Designing a small protein against a CBM39 domain

The binder in this tutorial covers a stretch of beta strands and a neighbouring loop on the CBM39 domain of the beta-1,3-glucan-binding protein from Plodia interpunctella. This surface mixes aromatic and aliphatic side chains with scattered charges and exposed backbone. The binder is a miniprotein of 74 residues.

Target sequence: YVVPSAKLEAIYPKGLRVSIPDDGFSLFAFHGKLNEEMDGLEAGHWARDITKPKEGRWTFRDRNVKLKLGDKIYFWTYVIKDGLGYRQDNGEWTVTEFVN

Starting binder: MKVIFSYQKDDEENVLRTFMQFKVESLEDYIEMLKLIKEAYEKVKKDYPDFEPTLRIVKFEDGYLATILAKKKN

Co-folded model of the target and the binder:
Amino acid sequence: YVVPSAKLEAIYPKGLRVSIPDDGFSLFAFHGKLNEEMDGLEAGHWARDITKPKEGRWTFRDRNVKLKLGDKIYFWTYVIKDGLGYRQDNGEWTVTEFVN
Amino acid sequence: MKVIFSYQKDDEENVLRTFMQFKVESLEDYIEMLKLIKEAYEKVKKDYPDFEPTLRIVKFEDGYLATILAKKKN
Repeated sequence: YVVPSAKLEAIYPKGLRVSIPDDGFSLFAFHGKLNEEMDGLEAGHWARDITKPKEGRWTFRDRNVKLKLGDKIYFWTYVIKDGLGYRQDNGEWTVTEFVN
Repeated sequence: MKVIFSYQKDDEENVLRTFMQFKVESLEDYIEMLKLIKEAYEKVKKDYPDFEPTLRIVKFEDGYLATILAKKKN
């Protein structure tokens, strides 16, 4: 099984939103760092579990972080599907625009 | 057995998160893993009596991830 790629969005005037489409998961976990590479599968500055999807997506949101153009987020995620964990490693995303 | 520990405190939400990743290659590794998880769980209970811990163990293809999530009571 291949985990859906995470969609990351920088929110204006502040915030980060990270989501994946639902595909029969019981959990979505996001682990990330701002402007700092992950040391293996460490917990990160963000270590968050989402236990319920909304409108067909599993969504994490940090409403307080201020992102700027050129910021990089290094991350890894996992889901639980049918009682098993599936991981996407070595995630990297750069802020190139903002959404509302 | 190879063991990777990662710890995070989140004072903003009054939450403690402990992550333990294990590469398990034998029954002996599995038993040792359970022992280490129990020790970590009991330590959280002892050191943070005002927090309510929960435990999640997830099997991956290459090992296990144990998460102890402790939220402040009240």

All structures and outcomes here are predictions from a model, and none has been checked by experiment. Each trial mutates the best design so far and is compared with it, and mutations are carried forward only where stated. Target residues are always identified as such; all others belong to the binder.

Problem 1. R56, in the third strand, lies against target L27, forms a salt bridge with target D49 and hydrogen-bonds to target Y78, which T67 grazes from the fourth strand. What does R56W+T67G do?

Solution. The design ranks worse, and the model cannot place it confidently. Tryptophan may fit poorly, or flexible glycine may weaken its strand; the trial cannot separate the two.

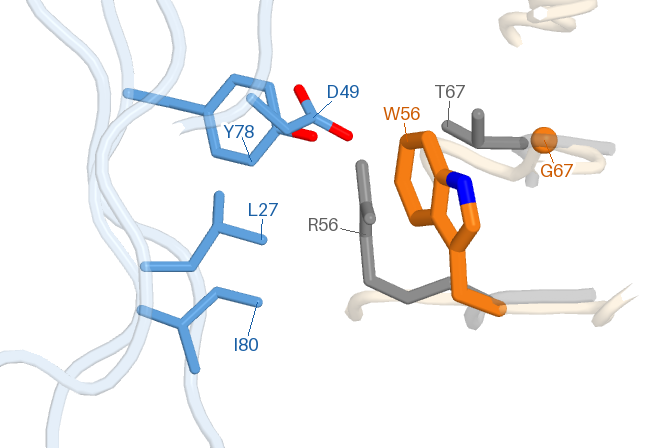
R56W+T67G near target L27, D49, Y78 and I80, with old side chains gray, new ones orange and target residues blue. Throughout, dashed lines are the polar contacts of just the one model drawn; only those that persist from model to model count as bonds in the text.

Problem 2. D10, in the first strand, pairs with target R48, and loop residue E13 brushes the same arginine. R56 pairs with target D49. How does D10E+E13D+R56E fare?

Solution. Predicted binding is far weaker, with no reliable pose. Resizing the acids near target R48 while placing another near target D49 may disturb too much charge pairing at once.

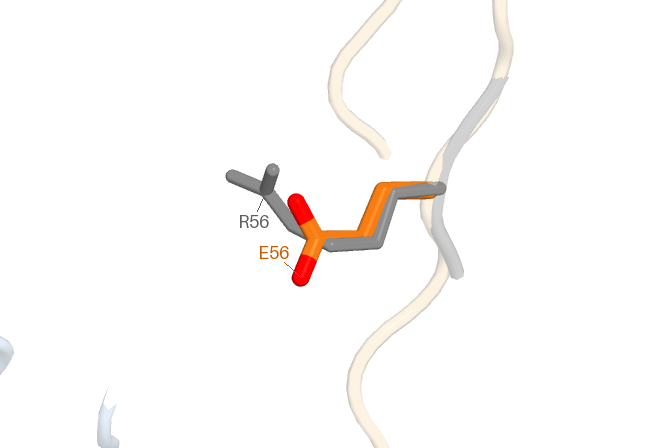
R56E, with the old binder superimposed on the new.

Problem 3. Q8, in the first strand, grazes target G44. In the second strand, F19 rests against target H31, A43 and A47, while Q21 touches target L41 and hydrogen-bonds to its backbone. What follows from Q8K+F19L+Q21N?

Solution. The design ranks better, and all three mutations are kept. K8 lies along target H45 and A47, bonding to the histidine's backbone. L19 trades target A47 for target W76, and N21 preserves the glutamine's contacts. R17 also no longer sits close to the like charge of target R48. Smaller second-strand residues may let the surfaces settle together, though no single mutation can be credited.

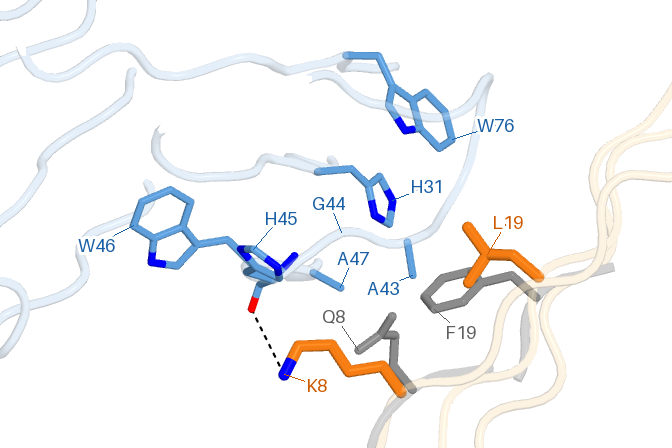
Q8K+F19L among target H31, A43, H45, A47 and W76.

Problem 4. N21 touches target L41 and hydrogen-bonds to its backbone. How does N21I compare?

Solution. The ranking is about the same. I21 still touches target L41 but cannot make the side-chain hydrogen bond, and D10 loses its salt bridge to target R48. Nonpolar contact with the leucine may offset these losses.

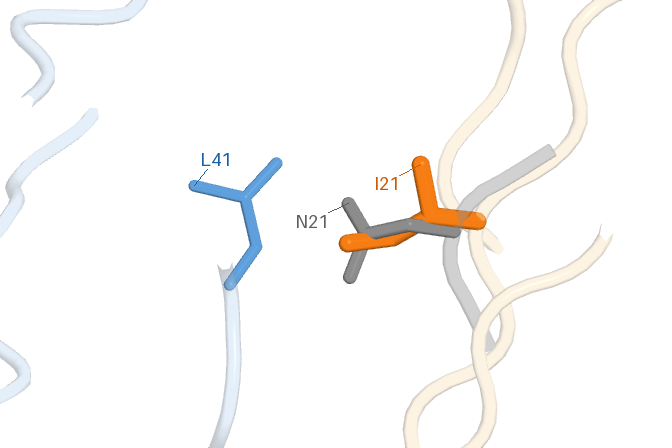
N21I beside target L41.

Problem 5. R56 contacts target L27, D49 and Y78. What happens with R56F alone?

Solution. Predicted binding hardly changes. F56 makes no lasting contact, while S6 and K8 find new backbone hydrogen bonds at target L41 and G44. The arginine appears dispensable despite its many partners, perhaps because the first strand can adjust.

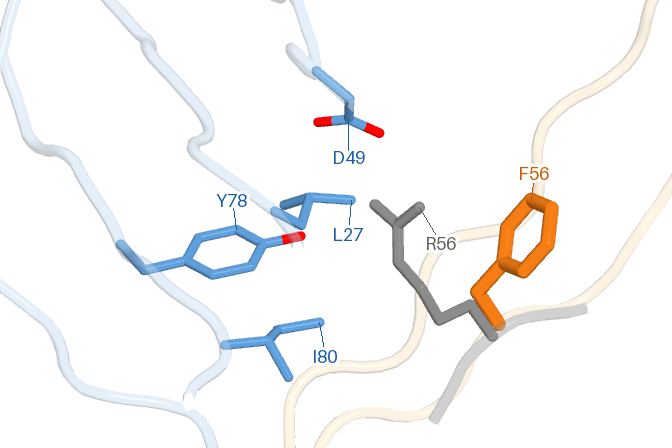
R56F with target L27, D49, Y78 and I80.

Problem 6. S6, K8 and second-strand R17 hydrogen-bond to the backbone of target A43, H45 and A47, respectively. What is the effect of S6H+K8Y+R17Y?

Solution. The design ranks about level with the best design so far. H6 and Y8 retain their backbone bonds and add hydrogen bonds to target E42 and R48, while Y17 bonds to target D49. The added bonds may only repay the cost of taking polar groups out of water.

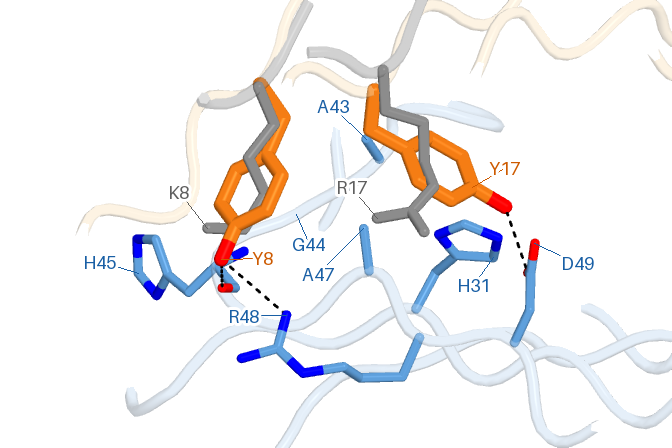
K8Y+R17Y near target H31, H45, A47, R48 and D49.

Problem 7. K8 and N21 bond to the backbone of target H45 and L41. F60, in the third strand, nestles among target Y78, G85, Y86 and R87. Where does K8V+N21A+F60Q rank?

Solution. It ranks far worse, and its position on the target is uncertain. Losing the phenyl ring is a plausible cause, but valine and alanine also remove two hydrogen-bonding side chains.

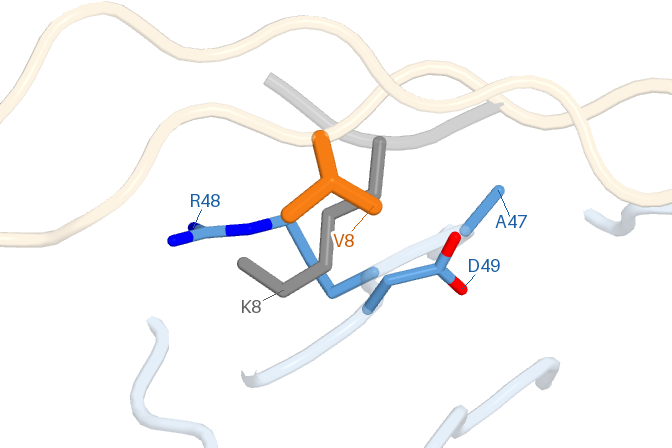
K8V near target A47, R48 and D49, with the binders superimposed.

Problem 8. Neither V24, in a loop, nor E52, in the third strand, makes steady contact with the target. What does V24P+E52S do?

Solution. Predicted binding is stronger, and both mutations are carried forward. Neither new residue engages the target, so contacts do not explain the gain. Proline may stiffen the loop, or removing a negative charge may help.

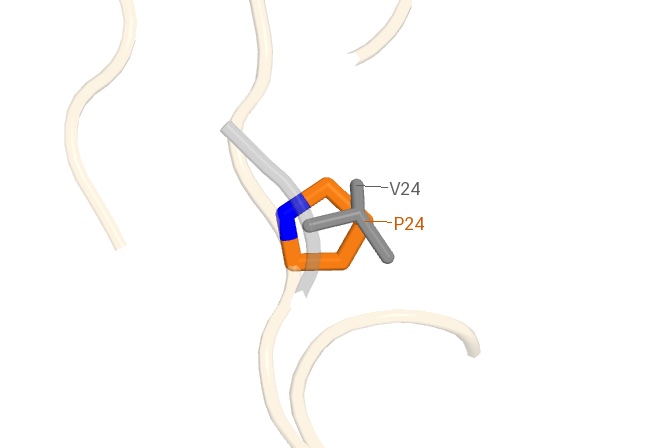
V24P in the binder.

Problem 9. In the current model, first-strand S6 only grazes target A43, loop residue E12 has no steady partner, and F60 sits against target Y78 and G85 to R87. How does S6Y+E12W+F60Y fare?

Solution. The ranking is far worse, and no dependable pose emerges. All three residues grow, so crowding is possible, and the site around F60 may have no place for a hydroxyl.

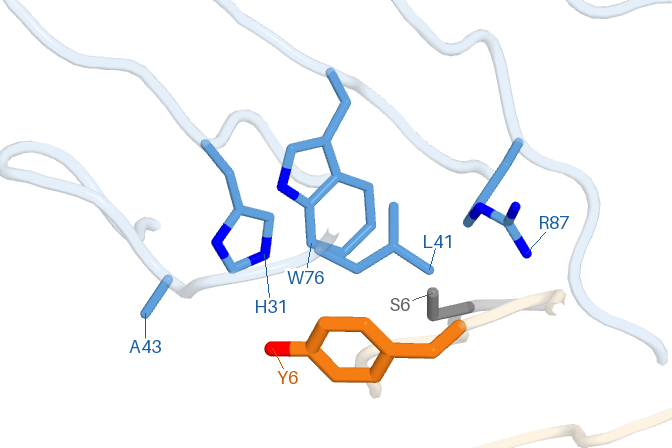
S6Y near target H31, L41, A43, W76 and R87, with the binders overlaid.

Problem 10. K8 now lightly touches target A47, N21 bonds to the backbone of target L41, and R56 pairs with target D49. What comes of K8Q+N21F+R56E?

Solution. Predicted binding is essentially unchanged. Q8 meets target A43, F21 lies against target L41 and R87, and E56 only skims target Y78 and I80. The new packing may compensate for the lost salt bridge. Since R56E is tolerated here, it probably does not explain trial 2 alone.

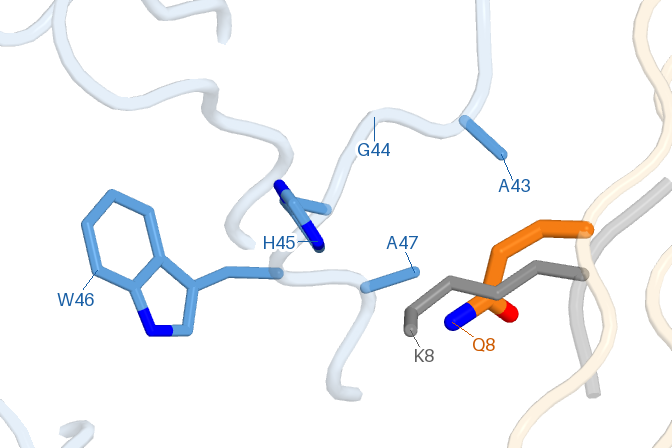
K8Q beside target residues A43 to A47.

Problem 11. D10 is in slight contact with target R48, and R56 reaches target L27, D49 and Y78. How does D10M+R56K compare?

Solution. This design ranks worse. M10 has no steady partner, K56 keeps the polar contacts but loses target L27, and the binder shifts. Because position 56 tolerates other changes, losing the acid near target R48 is the likelier cause, though it is not isolated.

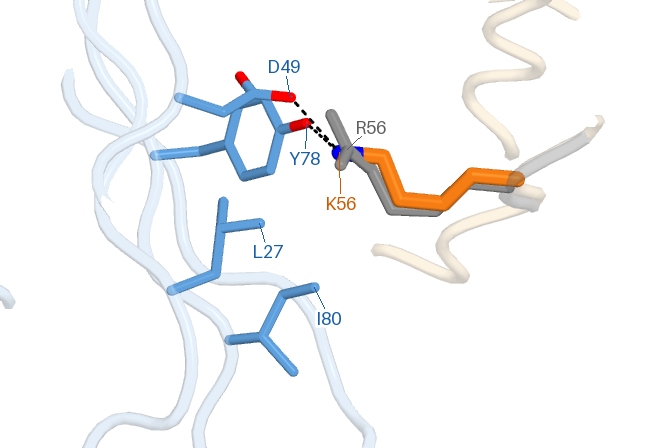
R56K near target L27, D49, Y78 and I80.

Problem 12. V15, in the second strand, has no lasting contact with the target. What happens with V15T?

Solution. It ranks better and becomes the best design so far. T15 also stays out of contact, but nearby E13 now rests against target R48. Threonine has valine's strand-friendly branched shape and is more polar, so it may help indirectly by settling the adjacent loop.

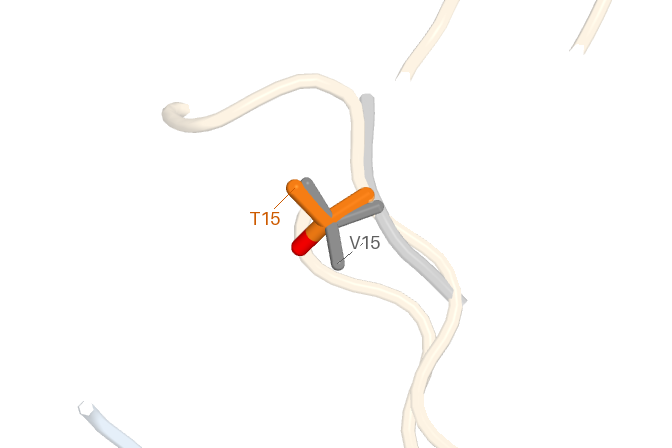
V15T in the binder.

Problem 13. T54, in the third strand, has no lasting contact with the target. What happens with T54S?

Solution. The ranking holds about steady. S54 remains off the interface, and although E12 loses a salt bridge to target R48, neighbouring acids may make that pairing redundant.

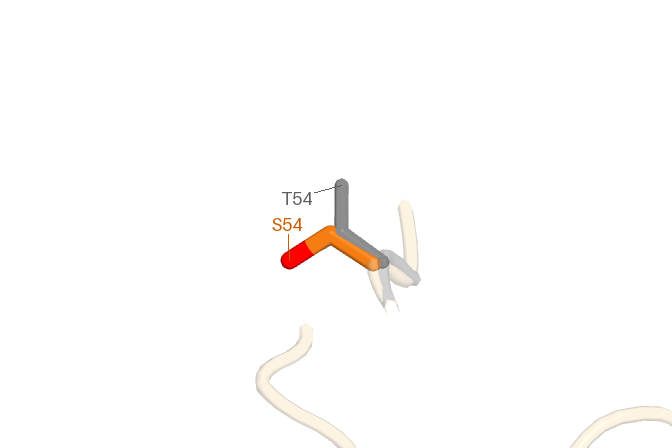
T54S in the binder.

Problem 14. D10 and loop residue D62 form salt bridges with target R48 and R87, respectively. What does D10N+D62M do?

Solution. Predicted binding is weaker. N10 merely brushes target R48, M62 finds no steady partner, and E12 loses its salt bridge too. The target's arginines seem to favor acidic partners, though the share of each mutation is unknown.

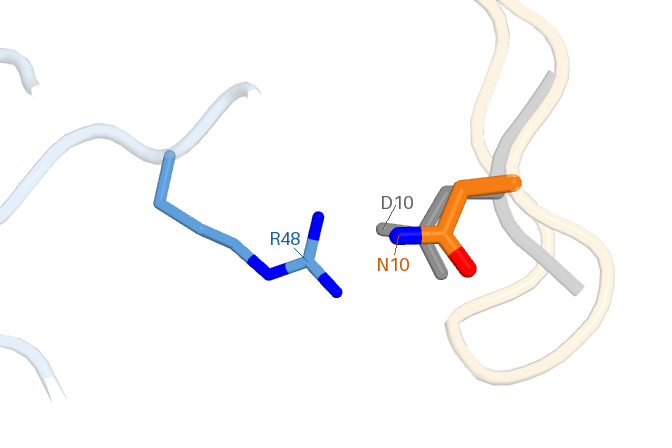
D10N beside target R48.

Problem 15. L19 touches target A43 and W76, R56 contacts target L27, D49 and Y78, and T67 grazes that tyrosine. Where does L19F+R56K+T67L rank?

Solution. It ranks far worse. F19 meets target H31 and A43 but misses the tryptophan, K56 makes no salt bridge, and L67 scarcely reaches target D49. E12 and E13 also lose contacts with target R48. Extra bulk at positions 19 and 67 may change how the binder's sheet sits.

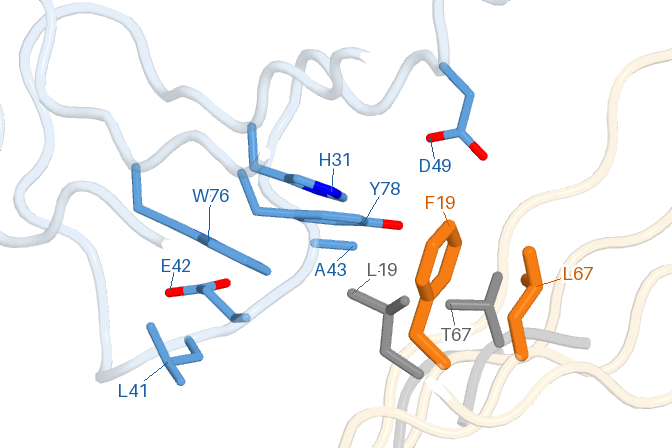
L19F+T67L among target H31, A43, D49, W76 and Y78.

Problem 16. S6 touches target E42 and bonds to the backbone of target A43. E13 pairs with target R48, and fourth-strand L65 leans on target Y78. What follows from S6E+E13W+L65W?

Solution. Predicted binding is much weaker. E6 keeps the backbone bond but brings a like charge near target E42. W13 touches target R48 without a salt bridge, and W65 exchanges the tyrosine for target L41 and W76. Repulsion, lost charge pairing and bulk could all contribute.

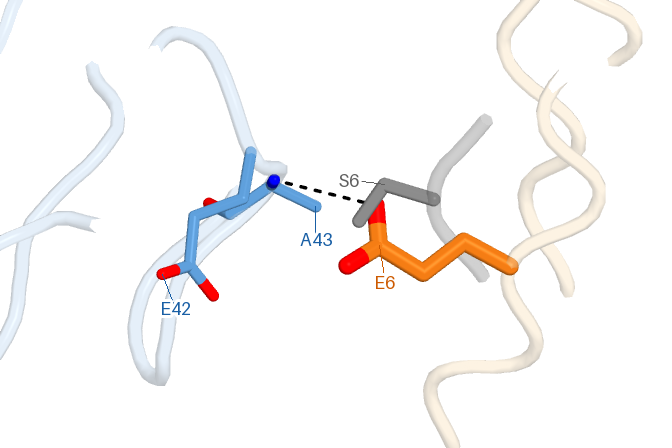
S6E beside target E42 and A43.

Problem 17. E13 pairs with target R48, third-strand V58 touches target I80, and F60 lies against target Y78 and G85 to R87. How does E13W+V58F+F60N fare?

Solution. The design ranks far worse and cannot be placed with confidence. Small, polar asparagine is probably a poor substitute for the ring, although the other mutations may add to the damage.

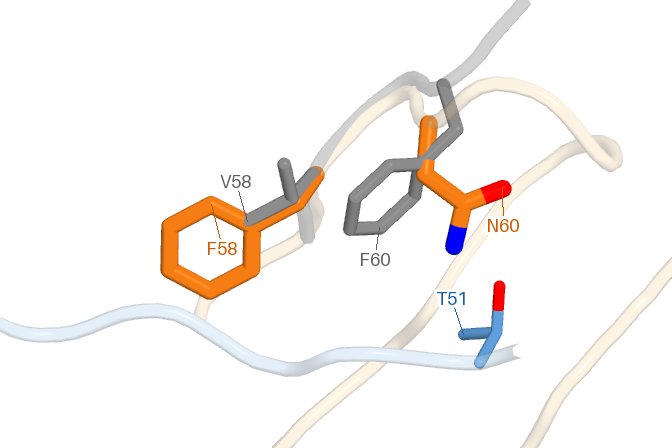
V58F+F60N near target T51, with the binders superimposed.

Problem 18. I4 and Y7, in the first strand, and M20, in the second, all lack steady target contacts. What is the effect of I4K+Y7F+M20L?

Solution. Predicted binding is stronger, and the mutations are kept. K4 forms a salt bridge with target D39 and hydrogen-bonds to its backbone, while K8 gains contact with target A43. The new charge pair is the most visible explanation, but F7 and L20, still off the interface, may help through the fold.

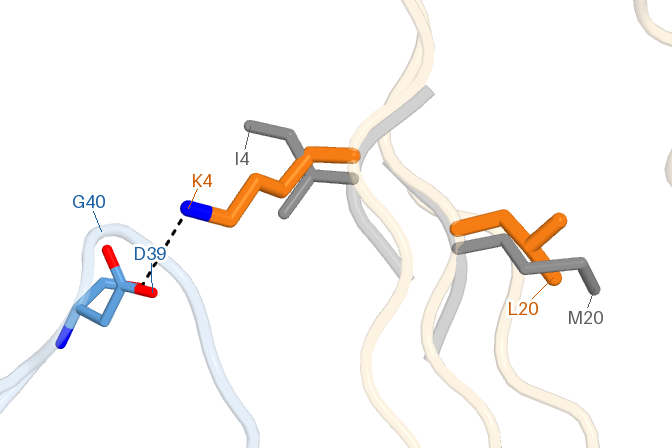
I4K+M20L with target D39 and G40.

The design from trial 18 is the best overall. It carries I4K+Y7F+Q8K+V15T+F19L+M20L+Q21N+V24P+E52S, ranks far better than the start and has a confidently predicted interface.

Final binder: MKVKFSFKKDDEENTLRTLLNFKPESLEDYIEMLKLIKEAYEKVKKDYPDFSPTLRIVKFEDGYLATILAKKKN

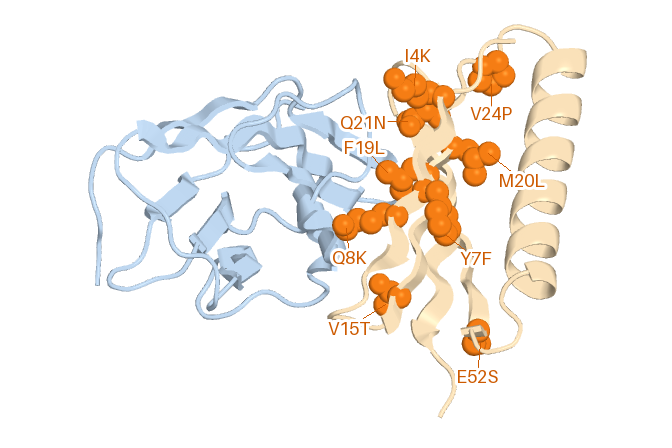
The final complex, with the target pale blue, the binder pale orange and side chains that differ from the start as orange spheres.

The predictions favor a binder with a nonpolar centre of moderate bulk. F60 lies against target Y78 and G85 to R87, supported by V58 on target I80, L65 on target Y78 and L19 on target A43 and W76, while K59 pairs backbone to backbone with target G85. Every design that replaces F60 ranks far worse, though each also carries other mutations.

Around this centre, the models favor complementary charges: acids at positions 10 and 62 for target R48 and R87, and lysine at position 4 for target D39. Along target L41 to A47, the favored design has a small polar S6 and long K8 and R17 side chains. Position 21 accepts polar or nonpolar residues against target L41, and position 56 is more tolerant than its contacts suggest. Changes away from the interface, such as V15T, can also strengthen predicted binding.

The predictions argue against replacing F60, neutralizing the acids that face the target's arginines, putting an acid beside target E42 or adding bulk at positions 65 and 67, with the caution that these warnings all come from combined mutations.